# Side-chain replacements in a minibinder against a DinB family protein

The target is a DinB family protein from Saprospirales, or possibly one domain of it: MKAFFLTAVALLFAGAAFTQPLTKADRKAAIKYINWSNKELKKSLKGLTAEQLNWKPGEDRWSPQDCMYHIAFSEGALRGALDQALAAPADPAAKAALEVTDEQVKMMITDRSNPVKTAQPFEPQNTGFKSLEAAKAAFKERRAMLIDLVKKADPDMRNHIVTLPFGKLDAYQFVLFIAGHTNRHTLQIEEVKASPGYPVGK

The starting binder is a helical protein of 81 residues: MEKKYNGDGMQMFVFLRYIFENLKKNPKMTKEQIEYSEELLEIFRETVRKVAAGDEEAKEGITKLFQDIYNYLMKLKEELK

The target site combines helical residues, including Ala77, Gln84, Phe177 and Arg184, with two loops, one spanning Asn114 to Phe122 and the other Leu164 to Phe166. The binder's first helix reaches all three regions, its second meets the Phe166 loop, and its third follows the Phe122 loop. All structures and outcomes here are a model's predictions, plausible but untested by experiment.

Each mutant is compared with the parent sequence, meaning the best binder so far.

## Asp8 to Thr and Gln67 to Lys

Binder Asp8, in the first helix, forms a salt bridge with target Arg184 and a hydrogen bond to the Val116 backbone. Gln67, in the third helix, rests on target Gln120. The mutant ranks far lower, with no reliable binding pose. Losing the charge pair is a plausible cause, although Lys67 may contribute.

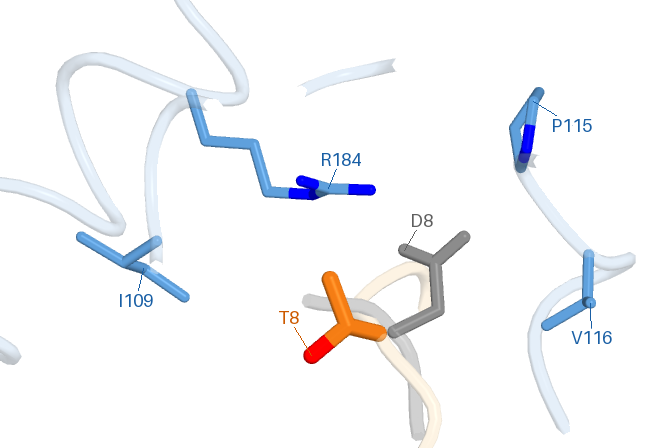
Asp8 (gray) to Thr (orange), overlaid on the parent pose, with target Val116 and Arg184 in blue. Throughout, dashed lines are the polar contacts of just the one model drawn; the text follows the consensus of the predictions, so the two can differ.

## Phe15 to Tyr and Arg49 to Asp

Phe15, in the first helix, lies against target Ala77, Pro121 and Phe122; Arg49, in the second, against target Pro165 and Phe166. The modelled interface improves, and both replacements are kept.

Tyr15 preserves the ring's contacts, while Asp49 only grazes Pro165. Binder Val48 and Ala52 release target Phe166, while Val14 gains target Leu164 and Arg17 gains target Thr163. This shift of packing toward the first helix may explain the gain, but neither replacement can be credited alone.

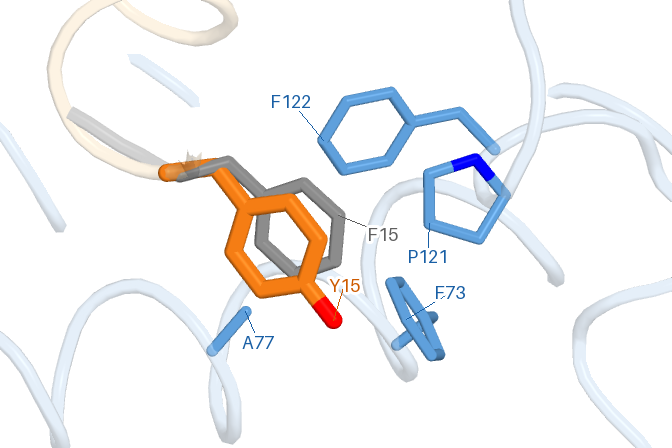
Phe15 to Tyr beside target Phe73, Ala77, Pro121 and Phe122.

## Glu21 to Arg and Val48 to Arg

Glu21, in the first helix, brushes target Gln84, and Val48, in the second, sits on target Pro165. The calculation strongly disfavors this pair and leaves the pose uncertain. A long, charged arginine probably fits poorly where valine meets the nonpolar proline ring.

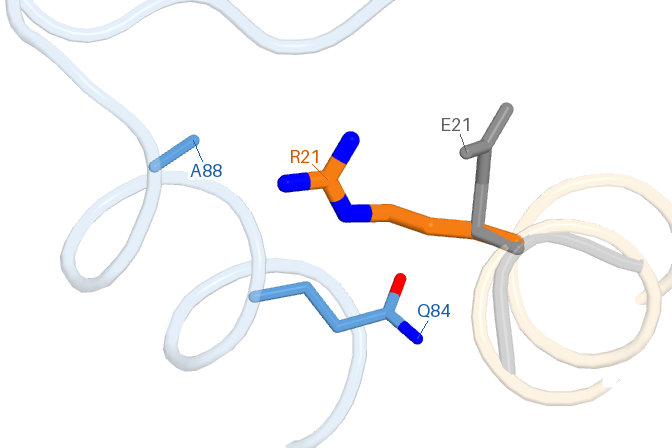
Glu21 to Arg on the parent pose, near target Gln84 and Ala88.

## Tyr5 to Val and Asp8 to Trp

Tyr5, in a binder loop, covers target Met108 and Phe166, while Asp8 pairs with target Arg184. Replacing both is computed to be highly unfavorable, and no dependable pose emerges. Valine has less reach than tyrosine, and bulky tryptophan cannot form a salt bridge; either could be responsible.

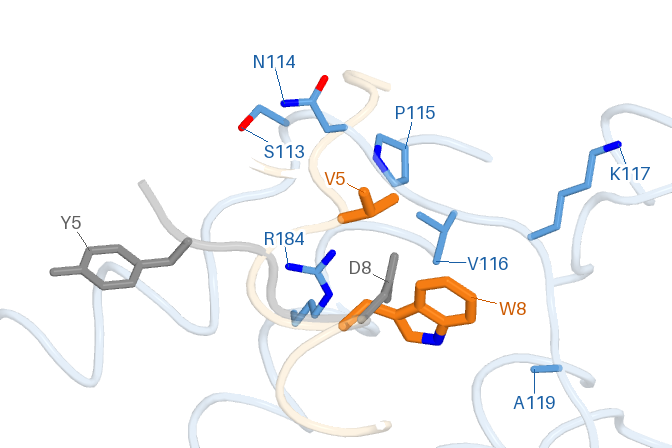
Tyr5 to Val and Asp8 to Trp on the parent pose, with target Val116 and Arg184.

## Met12 to Val and Arg45 to Ala

Met12, in the first helix, only skims target Val116, Lys117, Ala119 and Phe122. Arg45, in the second, lies on target Pro165 and hydrogen-bonds to its backbone. This mutant ranks higher and becomes the parent sequence.

Val12 settles against target Phe122, and Ala45 still touches Pro165 without the hydrogen bond. Binder Thr63 and Phe66 lose their packing against target Ala119 and Pro121, respectively. Compact side chains may fit these loops with less loss of flexibility, though their separate effects are unknown.

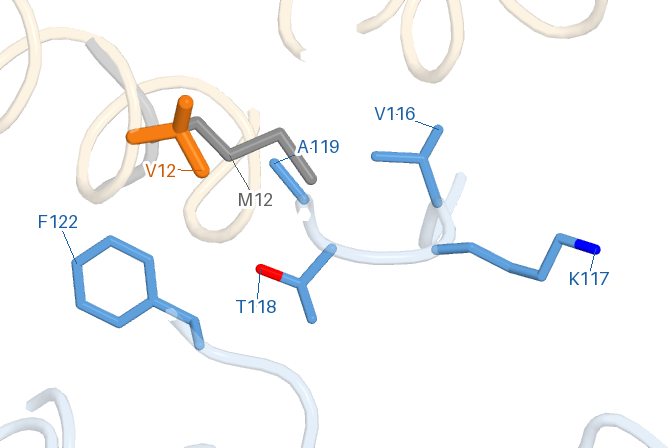
Met12 to Val beside target Val116, Ala119 and Phe122.

## Met10 to Glu and Phe13 to Tyr

In the first helix, Met10 nestles among target Met108, Leu164, Pro165, Phe166 and Phe177, and Phe13 covers target Thr163 through Pro165. The modelled interface deteriorates sharply, leaving the new contacts uncertain. Burying a charge in a hydrophobic pocket is probably costlier than adding the tyrosine hydroxyl.

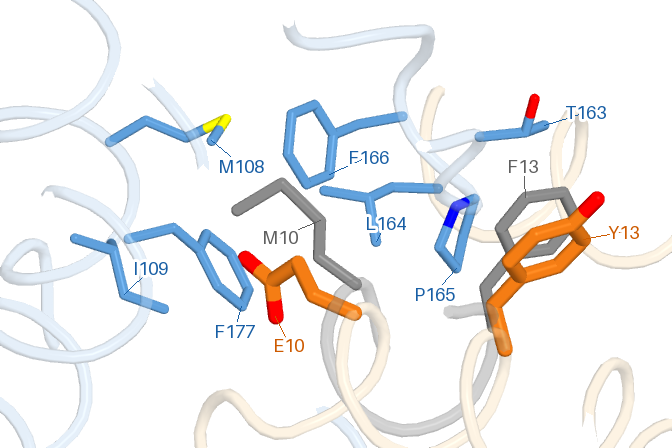
Met10 to Glu and Phe13 to Tyr among target Met108, Leu164, Phe166 and Phe177.

## Gly7 to Tyr and Gly54 to Thr

Gly7, early in the first helix, lightly contacts target Met108, Ile109 and Arg184. Gly54, in a loop, just reaches target Asn114. The pair ranks far lower and cannot be placed reliably. Either position may need glycine's small size or backbone freedom.

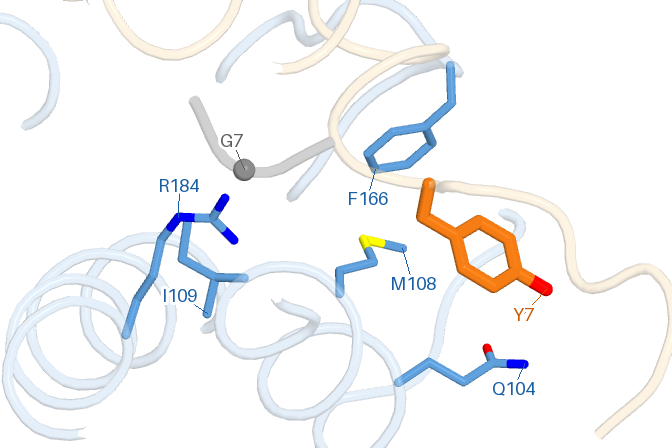
Gly7 to Tyr on the parent pose, near target Met108, Ile109 and Arg184.

## Lys4 to Ser and Gly54 to Thr

The binder's loop residue Lys4 has no consistent partner, and Gly54 grazes target Asn114. The calculation heavily disfavors the mutant, finding no clear pose. Thr54 is shared with the previous mutant, which suggests that its loop needs glycine, but the contacts do not explain the result.

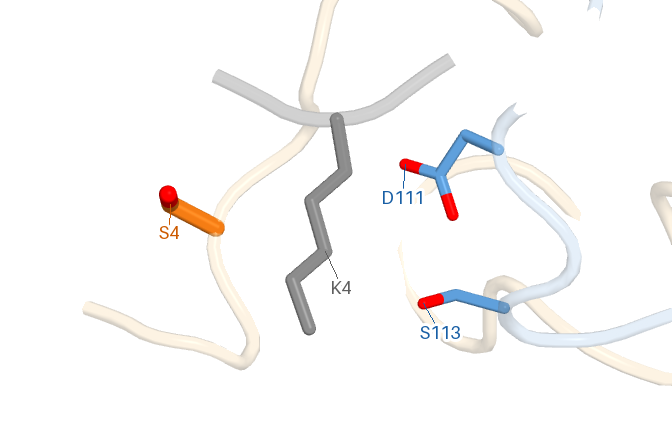
Lys4 to Ser on the parent pose, near target Asp111 and Ser113.

## Phe13 to Met and Tyr18 to Gln

Phe13 lies over target Thr163 through Pro165. Further along the helix, Tyr18 covers target Gly80, Ala81 and Gln84, with a backbone hydrogen bond to Gln84. The change is computed to be very unfavorable, and the pose is unresolved. Flexible chains may substitute poorly for broad rings on these surfaces.

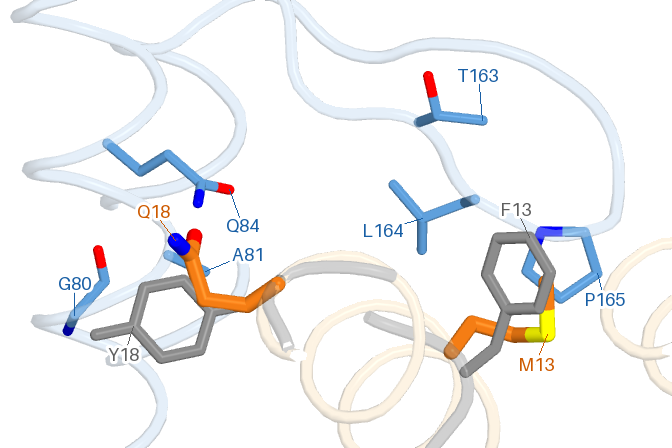
Phe13 to Met and Tyr18 to Gln on the parent pose, with target Gly80, Gln84 and Pro165.

## Gly7 to Ser and Met10 to Asp

Gly7 sits near target Met108 and Ile109, and Met10 fills the adjoining hydrophobic pocket. The modelled interface deteriorates greatly, with no trustworthy arrangement. Like glutamate, aspartate would have to shed water to enter the pocket, although losing glycine may also matter.

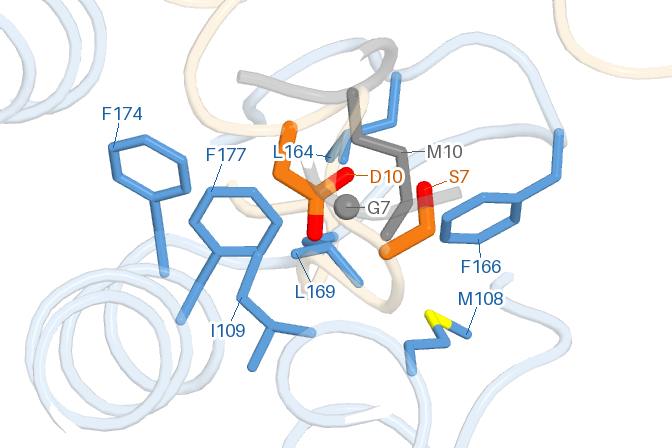
Gly7 to Ser and Met10 to Asp on the parent pose, with target Met108, Ile109 and Phe177.

## Tyr5 to Lys and Gln67 to Leu

Tyr5 contacts target Met108 and Phe166, while Gln67 hydrogen-bonds to the backbone of target Gln120. This mutant ranks far below the parent sequence and lacks a convincing pose. Lysine brings charge to a nonpolar patch and leucine's side chain cannot hydrogen-bond, so both may be costly.

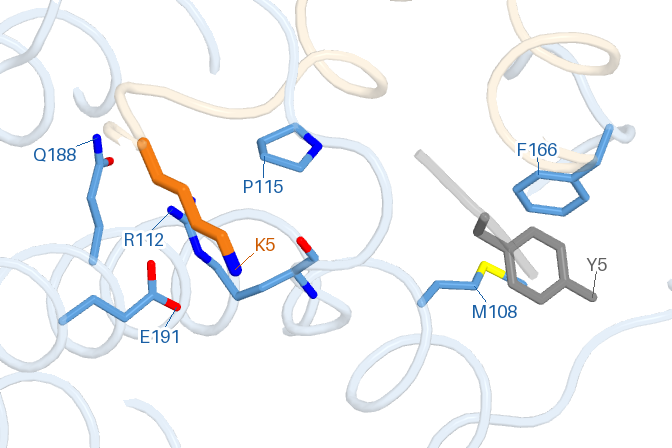
Tyr5 to Lys on the parent pose, near target Met108, Arg112 and Phe166.

## Asp8 to Pro and Tyr70 to Gly

Asp8 engages target Arg184 and Val116, and Tyr70, in the third helix, leans on target Pro121. The calculation strongly disfavors the pair and settles on no pose. Proline removes the acidic group, while glycine removes a ring and may loosen its helix.

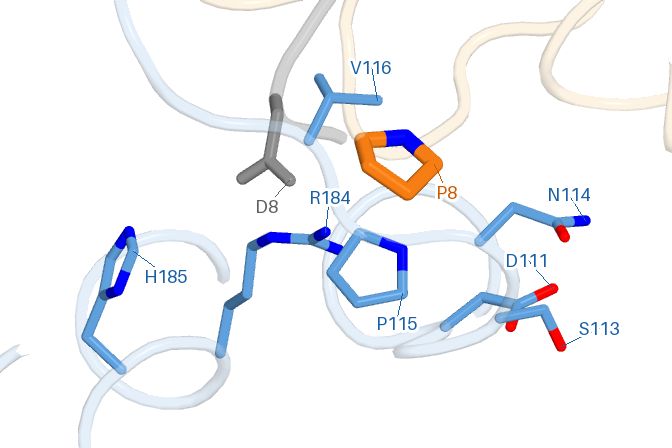
Asp8 to Pro on the parent pose, near target Val116, Arg184 and His185.

## Tyr5 to Phe and Phe66 to Pro

Tyr5 rests on target Met108 and Phe166, and Phe66 on target Ala119. The mutant ranks much lower, its placement uncertain. Removing a hydroxyl is a modest change, so the likelier cause is proline disrupting the third helix's backbone hydrogen bonds.

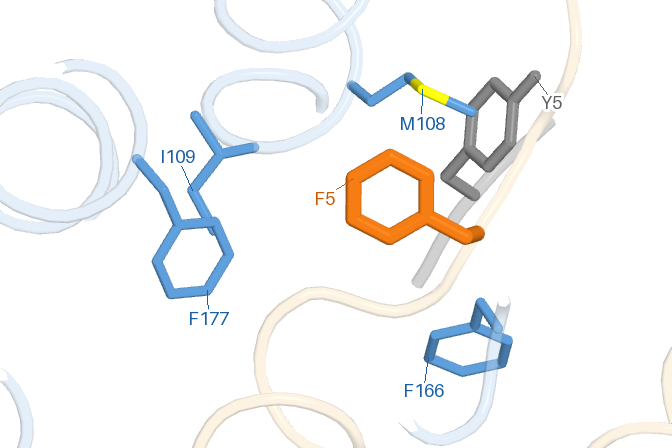
Tyr5 to Phe beside target Met108 and Phe166.

## Gln11 to Val and Val51 to Leu

Gln11, in the first helix, hydrogen-bonds to target His70, Ser74 and His181 and lies against Phe122 and His181. Val51, in the second, scarcely reaches target Asn114 and Val116. The calculation favors this mutant, and both replacements are carried forward.

Val11 trades the hydrogen bonds for packing among target Leu78, Phe122, Phe177 and His181. Leu51 meets target Val116 and makes a backbone hydrogen bond to Asn114, as binder Ala52 loses its own. Binder Asp8 leaves target Val116 and gains a hydrogen bond to His185. Better nonpolar packing at either replaced position may outweigh the lost bonds, since polar groups are costly to bury.

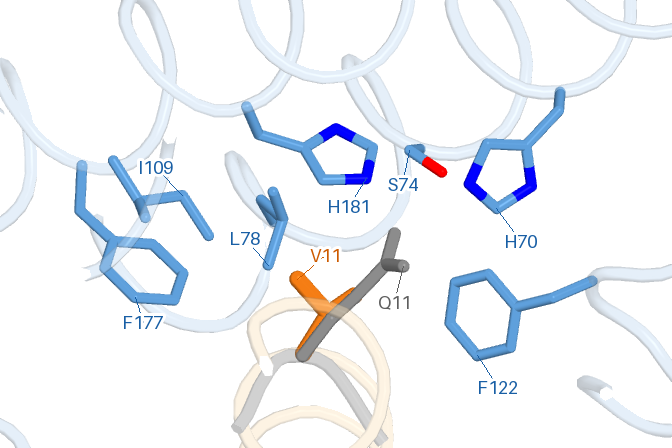
Gln11 to Val among target His70, Leu78, Phe122, Phe177 and His181.

## Met10 to Asp and Arg17 to Asn

Met10 now touches target Met108, Pro165, Phe166 and Phe177, while Arg17, on the same helix, brushes target Gln84 and Thr163. The result is computed to be highly unfavorable, without a reliable pose. An acid at position 10 fares badly with each partner tried, which points to buried charge.

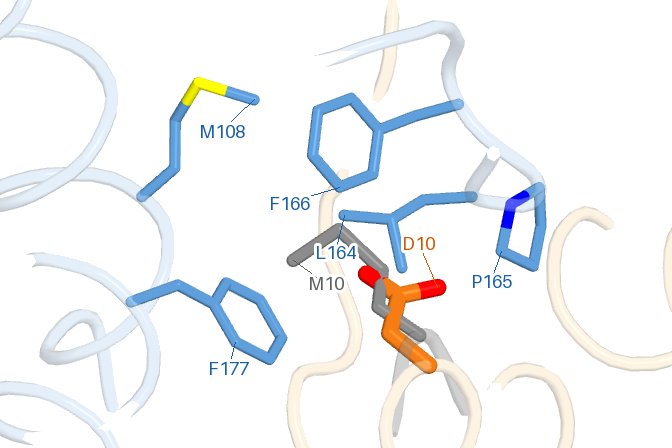
Met10 to Asp among target Met108, Phe166 and Phe177.

## Tyr18 to Ile and Thr63 to Trp

Tyr18 spans target Gly80, Ala81 and Gln84. Thr63, in the third helix, hydrogen-bonds to the backbone of target Lys117. The modelled interface deteriorates severely, and no firm pose remains. Branched isoleucine may cover the target helix poorly, and tryptophan may crowd the loop.

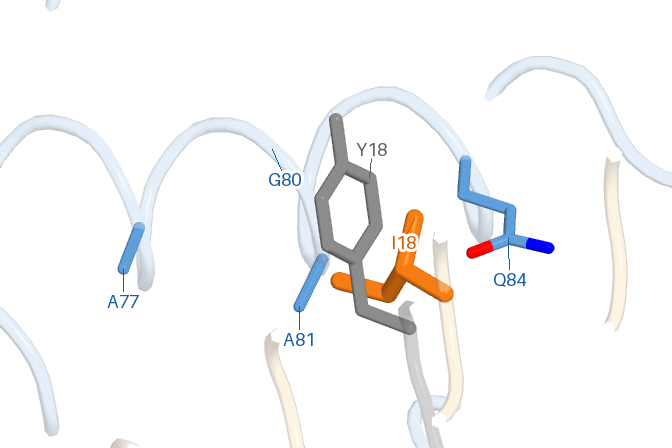
Tyr18 to Ile beside target Gly80, Ala81 and Gln84.

## Ala45 to Met and Asn71 to Gly

Ala45 sits on target Pro165, and Asn71, in the third helix, skims target Gln120. The mutant ranks far lower, with its pose in doubt. The contacts offer little explanation, since position 45 accommodates a large arginine in earlier designs. Glycine may instead destabilize the third helix.

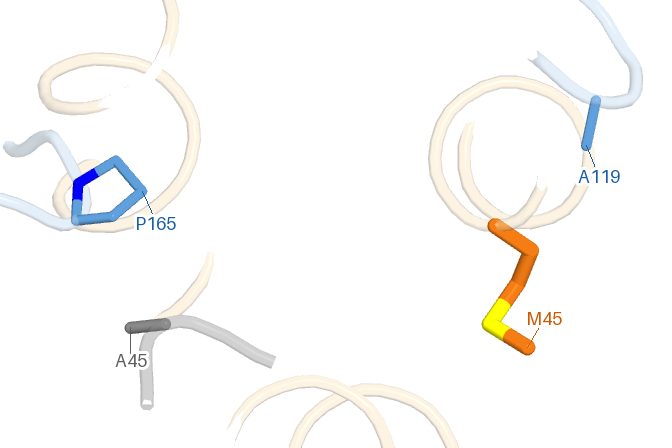
Ala45 to Met on the parent pose, with target Ala119 and Pro165.

## What the target wants from a binder

The best design combines Gln11 to Val, Met12 to Val, Phe15 to Tyr, Arg45 to Ala, Arg49 to Asp and Val51 to Leu. It ranks far higher than the start, and its interface is predicted with confidence.

Its sequence is: MEKKYNGDGMVVFVYLRYIFENLKKNPKMTKEQIEYSEELLEIFAETVDKLAAGDEEAKEGITKLFQDIYNYLMKLKEELK

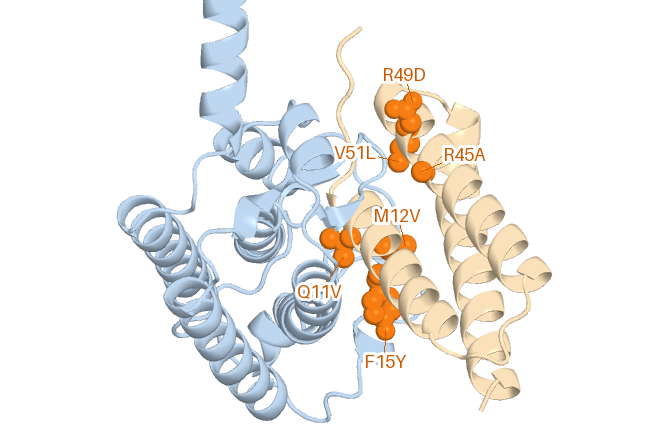
The final complex, with the target pale blue, the binder pale orange and the side chains that differ from the start as orange spheres.

The predictions favor a largely hydrophobic first helix at the center of the interface. Met10 fills the pocket by target Phe166 and Phe177, and compact valines suit positions 11, 12 and 14. Aromatic rings at 13, 15 and 18 cover target Pro165, Pro121 and Gly80, respectively. Polar contacts flank this face: Asp8 pairs with target Arg184 and His185, and Asn22 with target Gln84.

Along the target's loops, the favored design sets small nonpolar residues at 45 and 48 against Pro165, and leucine at 51 against Val116. Binder Asn6, Thr63 and Gln67 hydrogen-bond to the target backbone, while rings at 5, 66 and 70 add packing.

The predictions disfavor mutants that put charge at 10 or 48, remove the acid at 8, strip away interface rings, replace glycine at 7 or 54, or introduce proline or glycine into the third helix. Because every mutant carries two replacements, these preferences remain inferences, best supported at positions 8 and 10, where different pairings agree.